The target here is a CRISPR-associated protein of the Cse2 family from Desulfovibrionaceae, and the binder is a 64-residue minibinder.

Target sequence: MTGERKHLSSVVAELASVIGHDKFPKGDLAELRRLRPETPPPAYWRLLFDRVPEDWRRKEWQERAWTIVMSGMAIMAPRVHATSAPLGRVMARIGGSTAESRLWQLLRVRGEQLEDHIRMLARFLAAKEERIDWTDLARLLLTADEGKRDAVCRKLARDFYMDNSRQQPANAID
Starting binder: DEALKKEFLALFKAYKAKHPEIPRPGELFDAFLDYAQEKFGPGVDPRVLETLMVSDEGYDELMR

This is the structural model for those sequences.
Amino acid sequence: MTGERKHLSSVVAELASVIGHDKFPKGDLAELRRLRPETPPPAYWRLLFDRVPEDWRRKEWQERAWTIVMSGMAIMAPRVHATSAPLGRVMARIGGSTAESRLWQLLRVRGEQLEDHIRMLARFLAAKEERIDWTDLARLLLTADEGKRDAVCRKLARDFYMDNSRQQPANAID
Amino acid sequence: DEALKKEFLALFKAYKAKHPEIPRPGELFDAFLDYAQEKFGPGVDPRVLETLMVSDEGYDELMR
């Protein structure tokens, strides 16, 4: 039954809230962390149909995108999502040539490489105890039109480089 | 510290070479961290091993 289209940011926030909750079953969390996109576990299917509106899951490639979103969120749990933490801004705050390099690798890749880079980025962010706006990564996975995807990539780059011109040479990315 | 990092990365390179059947970086990450925890014993904090794996050198080797 069709209703009002739910914004992607709302879907992302709800998923992150569920996956990051301290009462989320540990077994389900472990399954999501290690899932294989080709054979996703029951926890994925329950979350997909309970929380993701049909408009965002009509095609198999969209279903696959959600395997990566949920897996990345599970990797980062319990610190997953904050709308106040755009990915590019978080990466800029972490700083260094490593953060810049990993962001640009993320922007260059597609398909399985994109999936791999997102999940590894999640592990990097988890090690730093960061939260991010997962809408940023969801849009990279869920935007099929190349022109619109270019806009998503530019937003990430803009967020990263905003104010970098103010950094001191001692704080330079290296 | 640097000695642990060097030993960890050497162990990872050997493990990766022995396990070509694990094609995806995430699966390799998980499998290797379980293996490494066993090798280094309970005295090494699992978070230290995770941090080593996402270091510049660890990440580069993992994604190669």

The structures are computed models, and whether each change helped, hurt or did nothing for binding was also judged by computation, not measured at the bench.

The first design carried R24→D, in the loop just before the binder's helix 2. Regarding the target, this variant was predicted to be a far worse binder than the starting design, which stayed the current lead. R24 had formed salt bridges with target E38, E115 and D116, despite sitting near the like-charged target R64. With D24 the model found no pose it could trust. A likely reason is that the substitution set a negative charge against a mostly acidic patch.

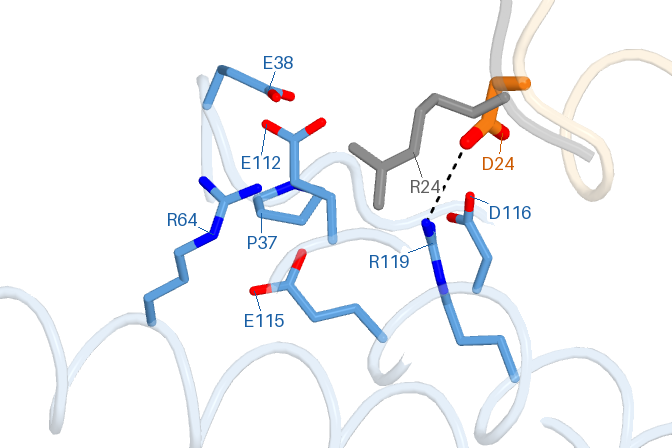
R24→D in close-up, with the old side chain in gray, the new one in orange and target residues, including E38, E115 and D116, in blue. Only one of the repeated predictions is pictured each time, with dashes for its possible hydrogen bonds; the text counts only contacts that most of the models share.

Next was Y59→I, in helix 4. Assuming the binder acquires this substitution, the complex is expected to be much less stable, so the lead was kept. Y59 had lain against target R102 and M120, while the I59 model gave no dependable placement. Isoleucine is greasy enough for M120 but has no aromatic ring, which may be what this spot misses.

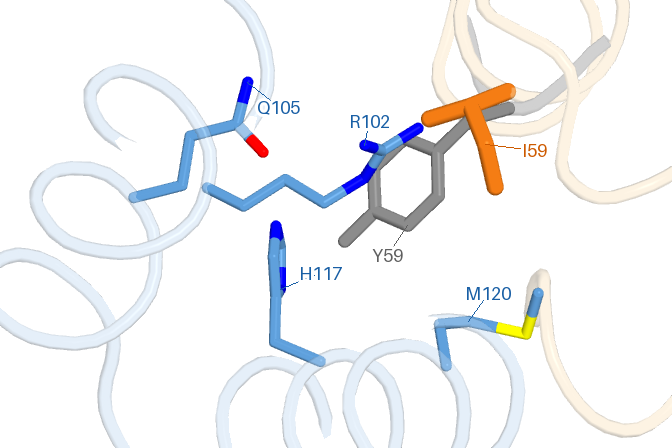
Y59→I in close-up, with target residues R102, Q105, H117 and M120.

The next design changed P25→N, at the start of helix 2. Under this variant, interaction with the target is predicted to be favored, and it became the current lead. P25 had touched target D116 and M120; N25 kept only D116. The whole pose shifted, though. The backbone of binder G26 gained a hydrogen bond to D116, and binder D56 now packed against G96 and hydrogen-bonded to the backbone of S97, while R24 lost its salt bridges with E38 and E115. The gain may come from this resettling, since N25 itself touches less than P25 did.

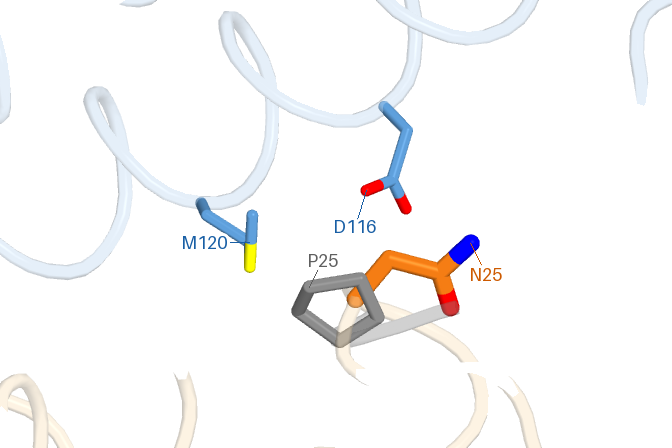
P25→N in close-up, the old binder laid onto the new pose, with target residues D116 and M120.

Then came D56→R, at the start of helix 4. The sequence containing it was predicted to bind the target far more loosely, and the lead was unchanged. In the lead, D56 nestled against target G96, S97 and T98 and hydrogen-bonded to S97 and T98. The R56 model had no reliable pose. Arginine is much larger, and probably too bulky for a spot that held a compact side chain so closely.

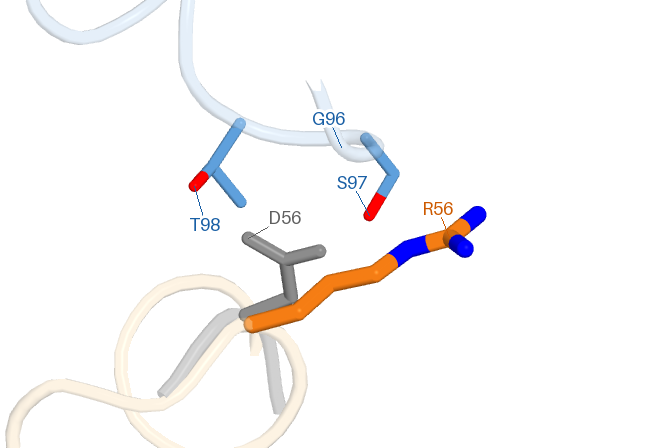
D56→R in close-up, the variant laid onto the earlier design's pose, with target residues G96, S97 and T98.

V54→E was tried next, at the end of helix 3. The variant's predicted affinity for the target decreased sharply, and it was dropped. V54 had packed on target R123 and F124, while its backbone hydrogen-bonded to R102. With E54, no convincing complex emerged. A charged side chain probably suits the neighborhood of F124 poorly.

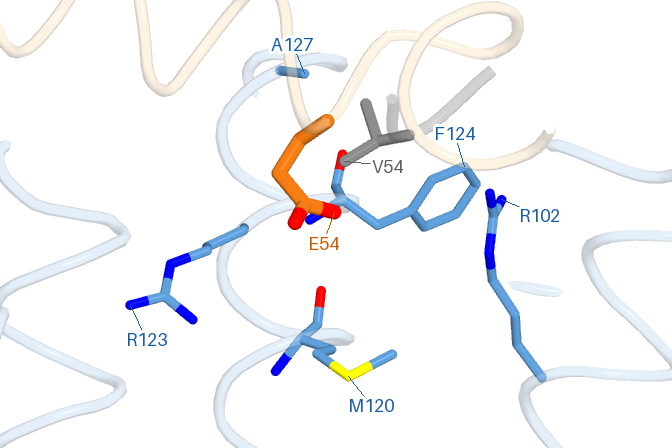
V54→E in close-up, with target residues R102, M120, R123, F124 and A127.

The following design combined S55→H/M63→L, the first in the loop before helix 4 and the second within that helix. Taken together, the two appear, by prediction, to disfavor binding strongly, so the lead stood. S55 had only grazed target R102, and M63 had packed on Q105. The model lost confidence in the pose altogether. Neither contact was extensive enough to explain so large a drop, and the pair doesn't show which substitution was responsible.

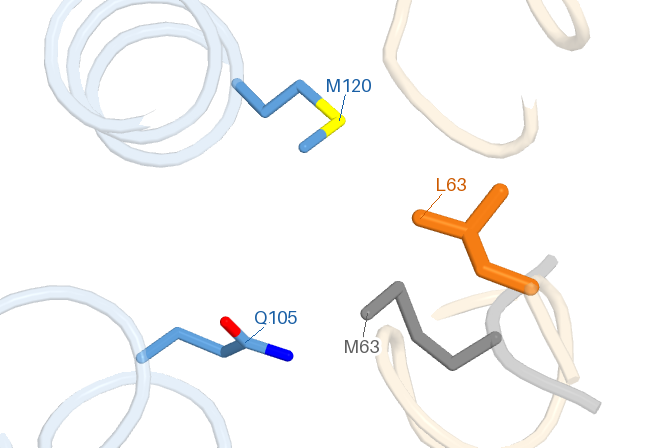
M63→L in close-up, the variant laid onto the earlier design's pose, with target residues Q105 and M120.

M63→H then went in by itself. Regarding the target, this variant was predicted to be about as good a binder as the current lead, which was kept. H63 lost the contact with target Q105, but binder Y59 picked up a hydrogen bond to S101. One may have offset the other.

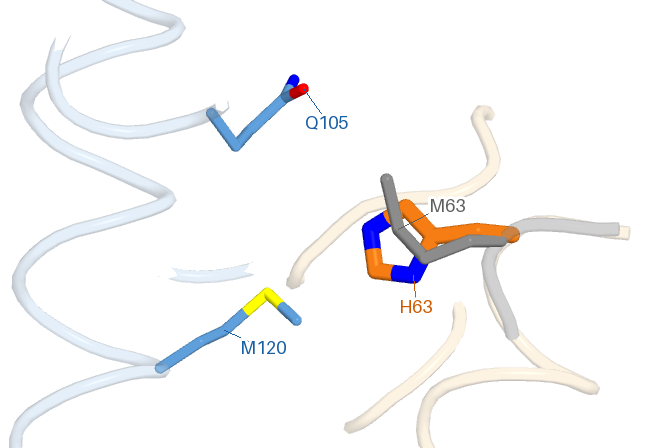
M63→H in close-up, with target residues Q105 and M120.

The next design returned to position 56 with D56→Y. Assuming the binder acquires it, the complex is expected to be much less stable, and the lead was retained. The contacts at stake were the same: packing on target G96, S97 and T98, and hydrogen bonds to S97 and T98. Again no credible pose came out. Like arginine, tyrosine is far bigger than aspartate, so crowding remains the simplest inference.

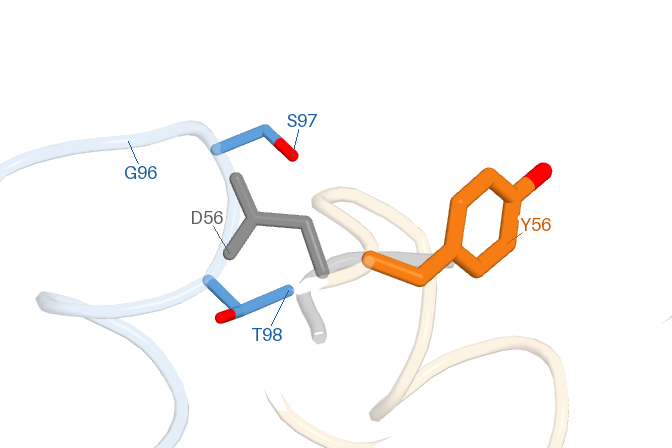
D56→Y in close-up, the variant laid onto the earlier design's pose, with target residues G96, S97 and T98.

Position 59 was also revisited, with Y59→N. Under this variant, interaction with the target is predicted to be strongly disfavored, and it was not carried forward. In the lead, Y59 packed on target T98, R102 and H117, whereas the N59 model could not be placed with confidence. Asparagine is polar and isoleucine is not, but both lack the aromatic ring, which fits the two results.

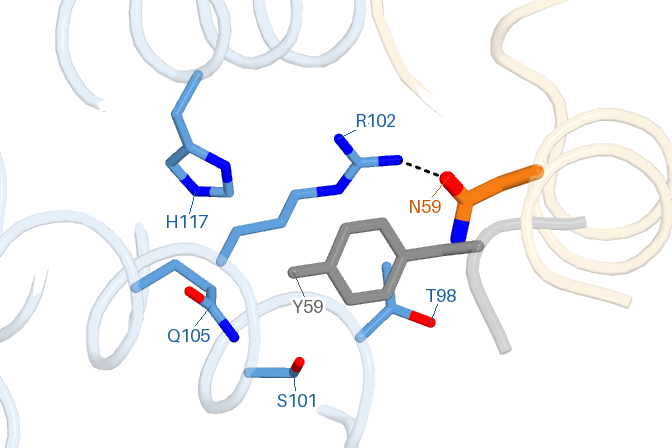
Y59→N in close-up, with target residues T98, S101, R102, Q105 and H117.

E50→I/L62→I came next, in helices 3 and 4. The sequence containing both was predicted to bind the target far more loosely, so the lead held. Beforehand, E50 made only slight contact with target R123, and L62 only slight contact with M120. Afterwards the pose was no longer trustworthy. Such light contacts don't account for the size of the loss, and the two effects can't be separated.

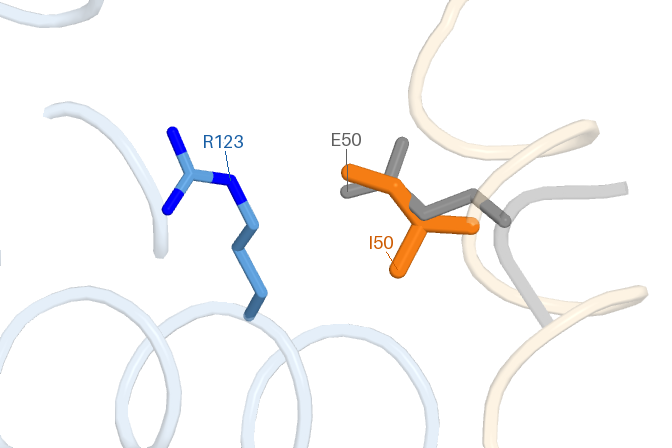
E50→I in close-up, with target residue R123.

Another pair followed, E27→A/D60→E, in helices 2 and 4. The variant's predicted affinity for the target increased, and it became the current lead. Residue 27 brushed target D116 both before and after. D60 had scarcely met S97 and T98, but E60 hydrogen-bonded to S97 and packed on T98. The longer acidic side chain plausibly reaches better, though the pair doesn't isolate its contribution from that of E27→A.

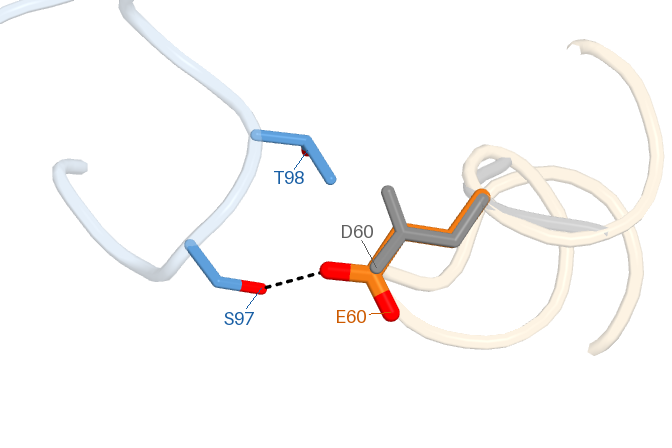
D60→E in close-up, with target residues S97 and T98.

The next design carried D30→R/D56→E, in helices 2 and 4. Taken together, they appear, by prediction, to disfavor binding strongly, and the lead stayed put. D30 had a salt bridge with target R123, and D56 had its usual contacts with G96, S97 and T98. No firm pose survived. Placing a positive charge near R123 is a plausible problem, but the longer side chain at 56 could equally be to blame.

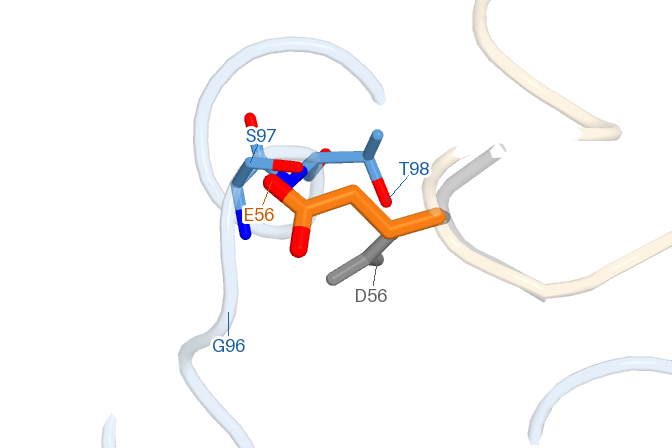
D56→E in close-up, the variant laid onto the earlier design's pose, with target residues G96, S97 and T98.

G58→F was next, in helix 4. Regarding the target, this variant was predicted to be a better binder than the current lead, and it took over that role. Neither G58 nor F58 had steady contact with the target. Elsewhere, binder R24 gained packing on target E112 and salt bridges with E112 and D116, while N25 and G26 lost their contacts with D116, and D30 lost its salt bridge with R123. Any benefit from F58 must be indirect, and the contacts don't show how it arises.

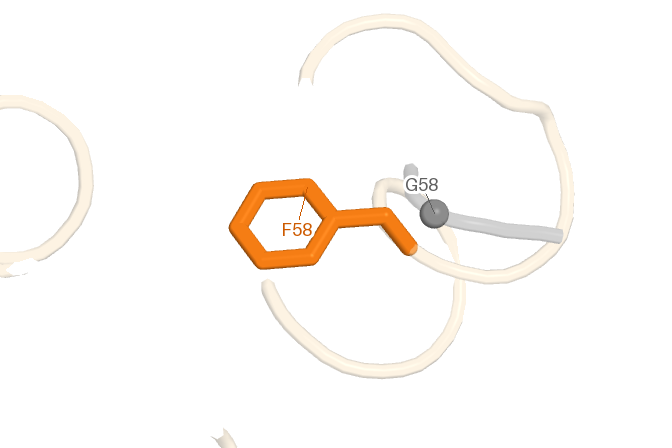
G58→F in close-up, with no target residue near enough to be drawn.

G43→D followed, in a loop. Assuming the binder acquires it, the complex is expected to be about as stable as before, so the lead was kept. Neither G43 nor D43 met the target steadily, which fits the flat result.

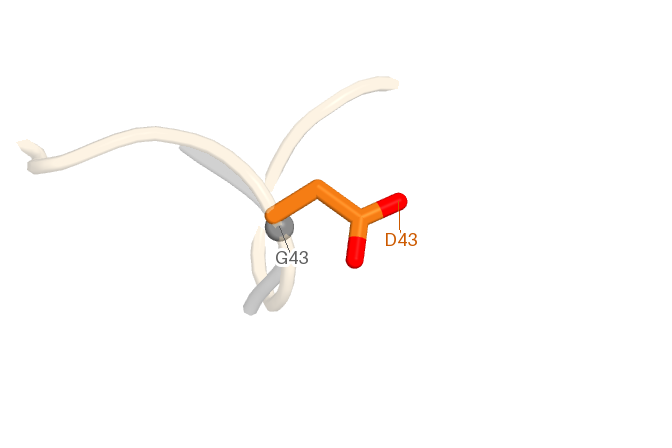
G43→D in close-up, with no target residue near enough to be drawn.

R47→D, in helix 3, was similar in kind. Under this variant, interaction with the target is predicted to be essentially unaffected, and the lead did not change. R47 had bridged target E129 in the starting design, but in the current lead it had no steady contact, and D47 had none either. With no partner in reach, even a reversed charge had little to act on.

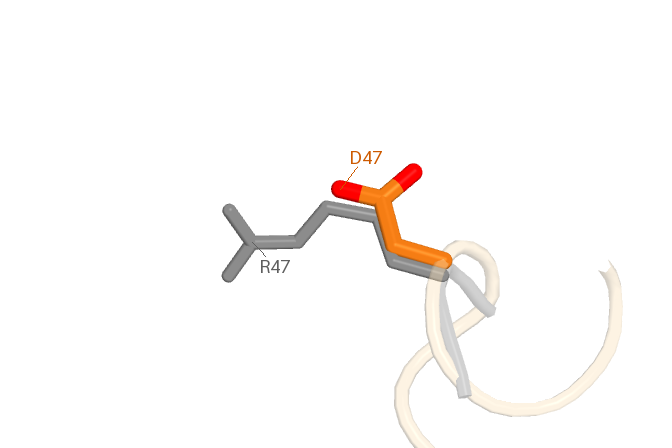
R47→D in close-up, with no target residue near enough to be drawn.

Then R24→N/E60→D were made together. The sequence containing both was predicted to bind the target more loosely, and it was set aside. N24 packed on target Q113 in place of R24's salt bridges with E112 and D116. D60 only skimmed S97 and T98, without E60's hydrogen bond to S97. Binder Y59 gained a hydrogen bond to the backbone of R102, which evidently didn't compensate. Both substitutions cost contacts, so the blame can't be divided.

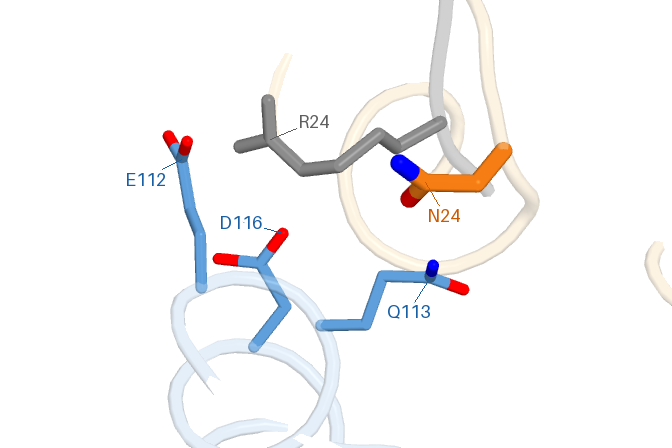
R24→N in close-up, with target residues E112, Q113 and D116.

R24→K put a different side chain at the same loop position. The variant's predicted affinity for the target decreased, and the lead was kept. K24 had no steady contact with the target, whereas R24 had packed on E112 and bridged E112 and D116. Lysine keeps the positive charge, so charge alone seems insufficient; arginine's larger charged group may hold these acids better.

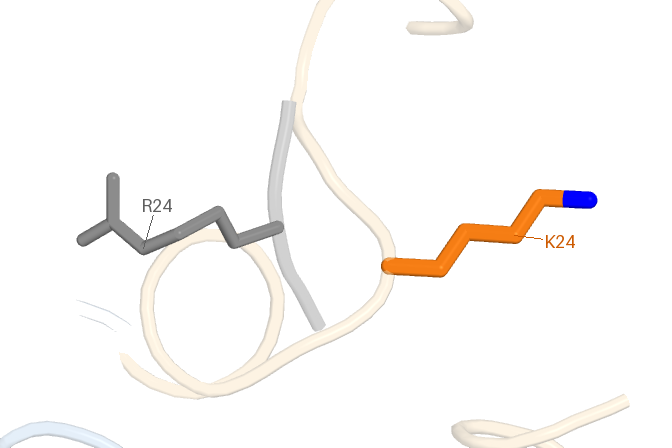
R24→K in close-up, the old binder laid onto the new pose, with no target residue near enough to be drawn.

That leaves the design carrying P25→N/E27→A/D60→E/G58→F as the overall best, predicted to bind far better than the starting design.

Final binder: DEALKKEFLALFKAYKAKHPEIPRNGALFDAFLDYAQEKFGPGVDPRVLETLMVSDEFYEELMR

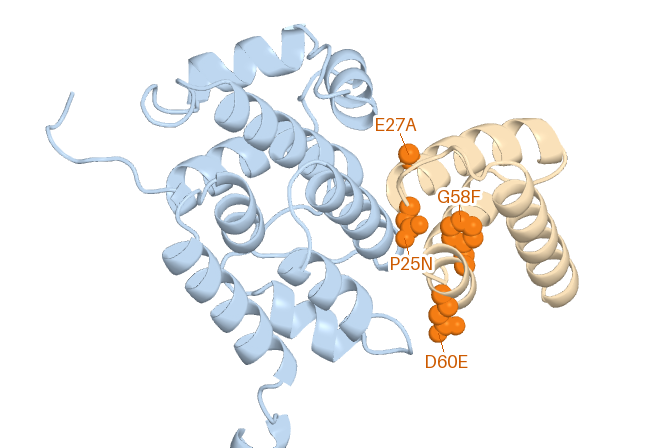
The whole final complex, with the target in pale blue, the binder in pale orange and the side chains that differ from the start as orange spheres.

So what does this target want from a binder? The predictions favor arginine at position 24, facing target E112 and D116: aspartate did much worse, lysine did worse, and asparagine did worse alongside another change. At 56 they favor a compact aspartate against S97 and T98. Arginine and tyrosine both failed there, and glutamate failed too, though only in a pair. At 59, keep the aromatic tyrosine near T98, S101 and R102, as neither isoleucine nor asparagine could replace it. At 54, keep a small greasy side chain against R123 and F124, and avoid a charge.

Other positions carry more doubt. Glutamate at 60 gains contact with S97 and T98, but it was never tested alone. F29 and L62 both pack on M120 in the final model; F29 was never varied, and L62 only in a pair. Position 63 tolerated histidine, so methionine's contacts with Q105 and H117 look less critical. Asparagine was favored over proline at 25, and phenylalanine over glycine at 58, even though F58 doesn't touch the target. Positions 43 and 47 appear free to change, at least to aspartate. Overall, the predictions favor matching the acidic patch with arginine, keeping small acidic side chains by S97 and T98, and leaving the greasy and aromatic contacts around R102, M120 and F124 intact.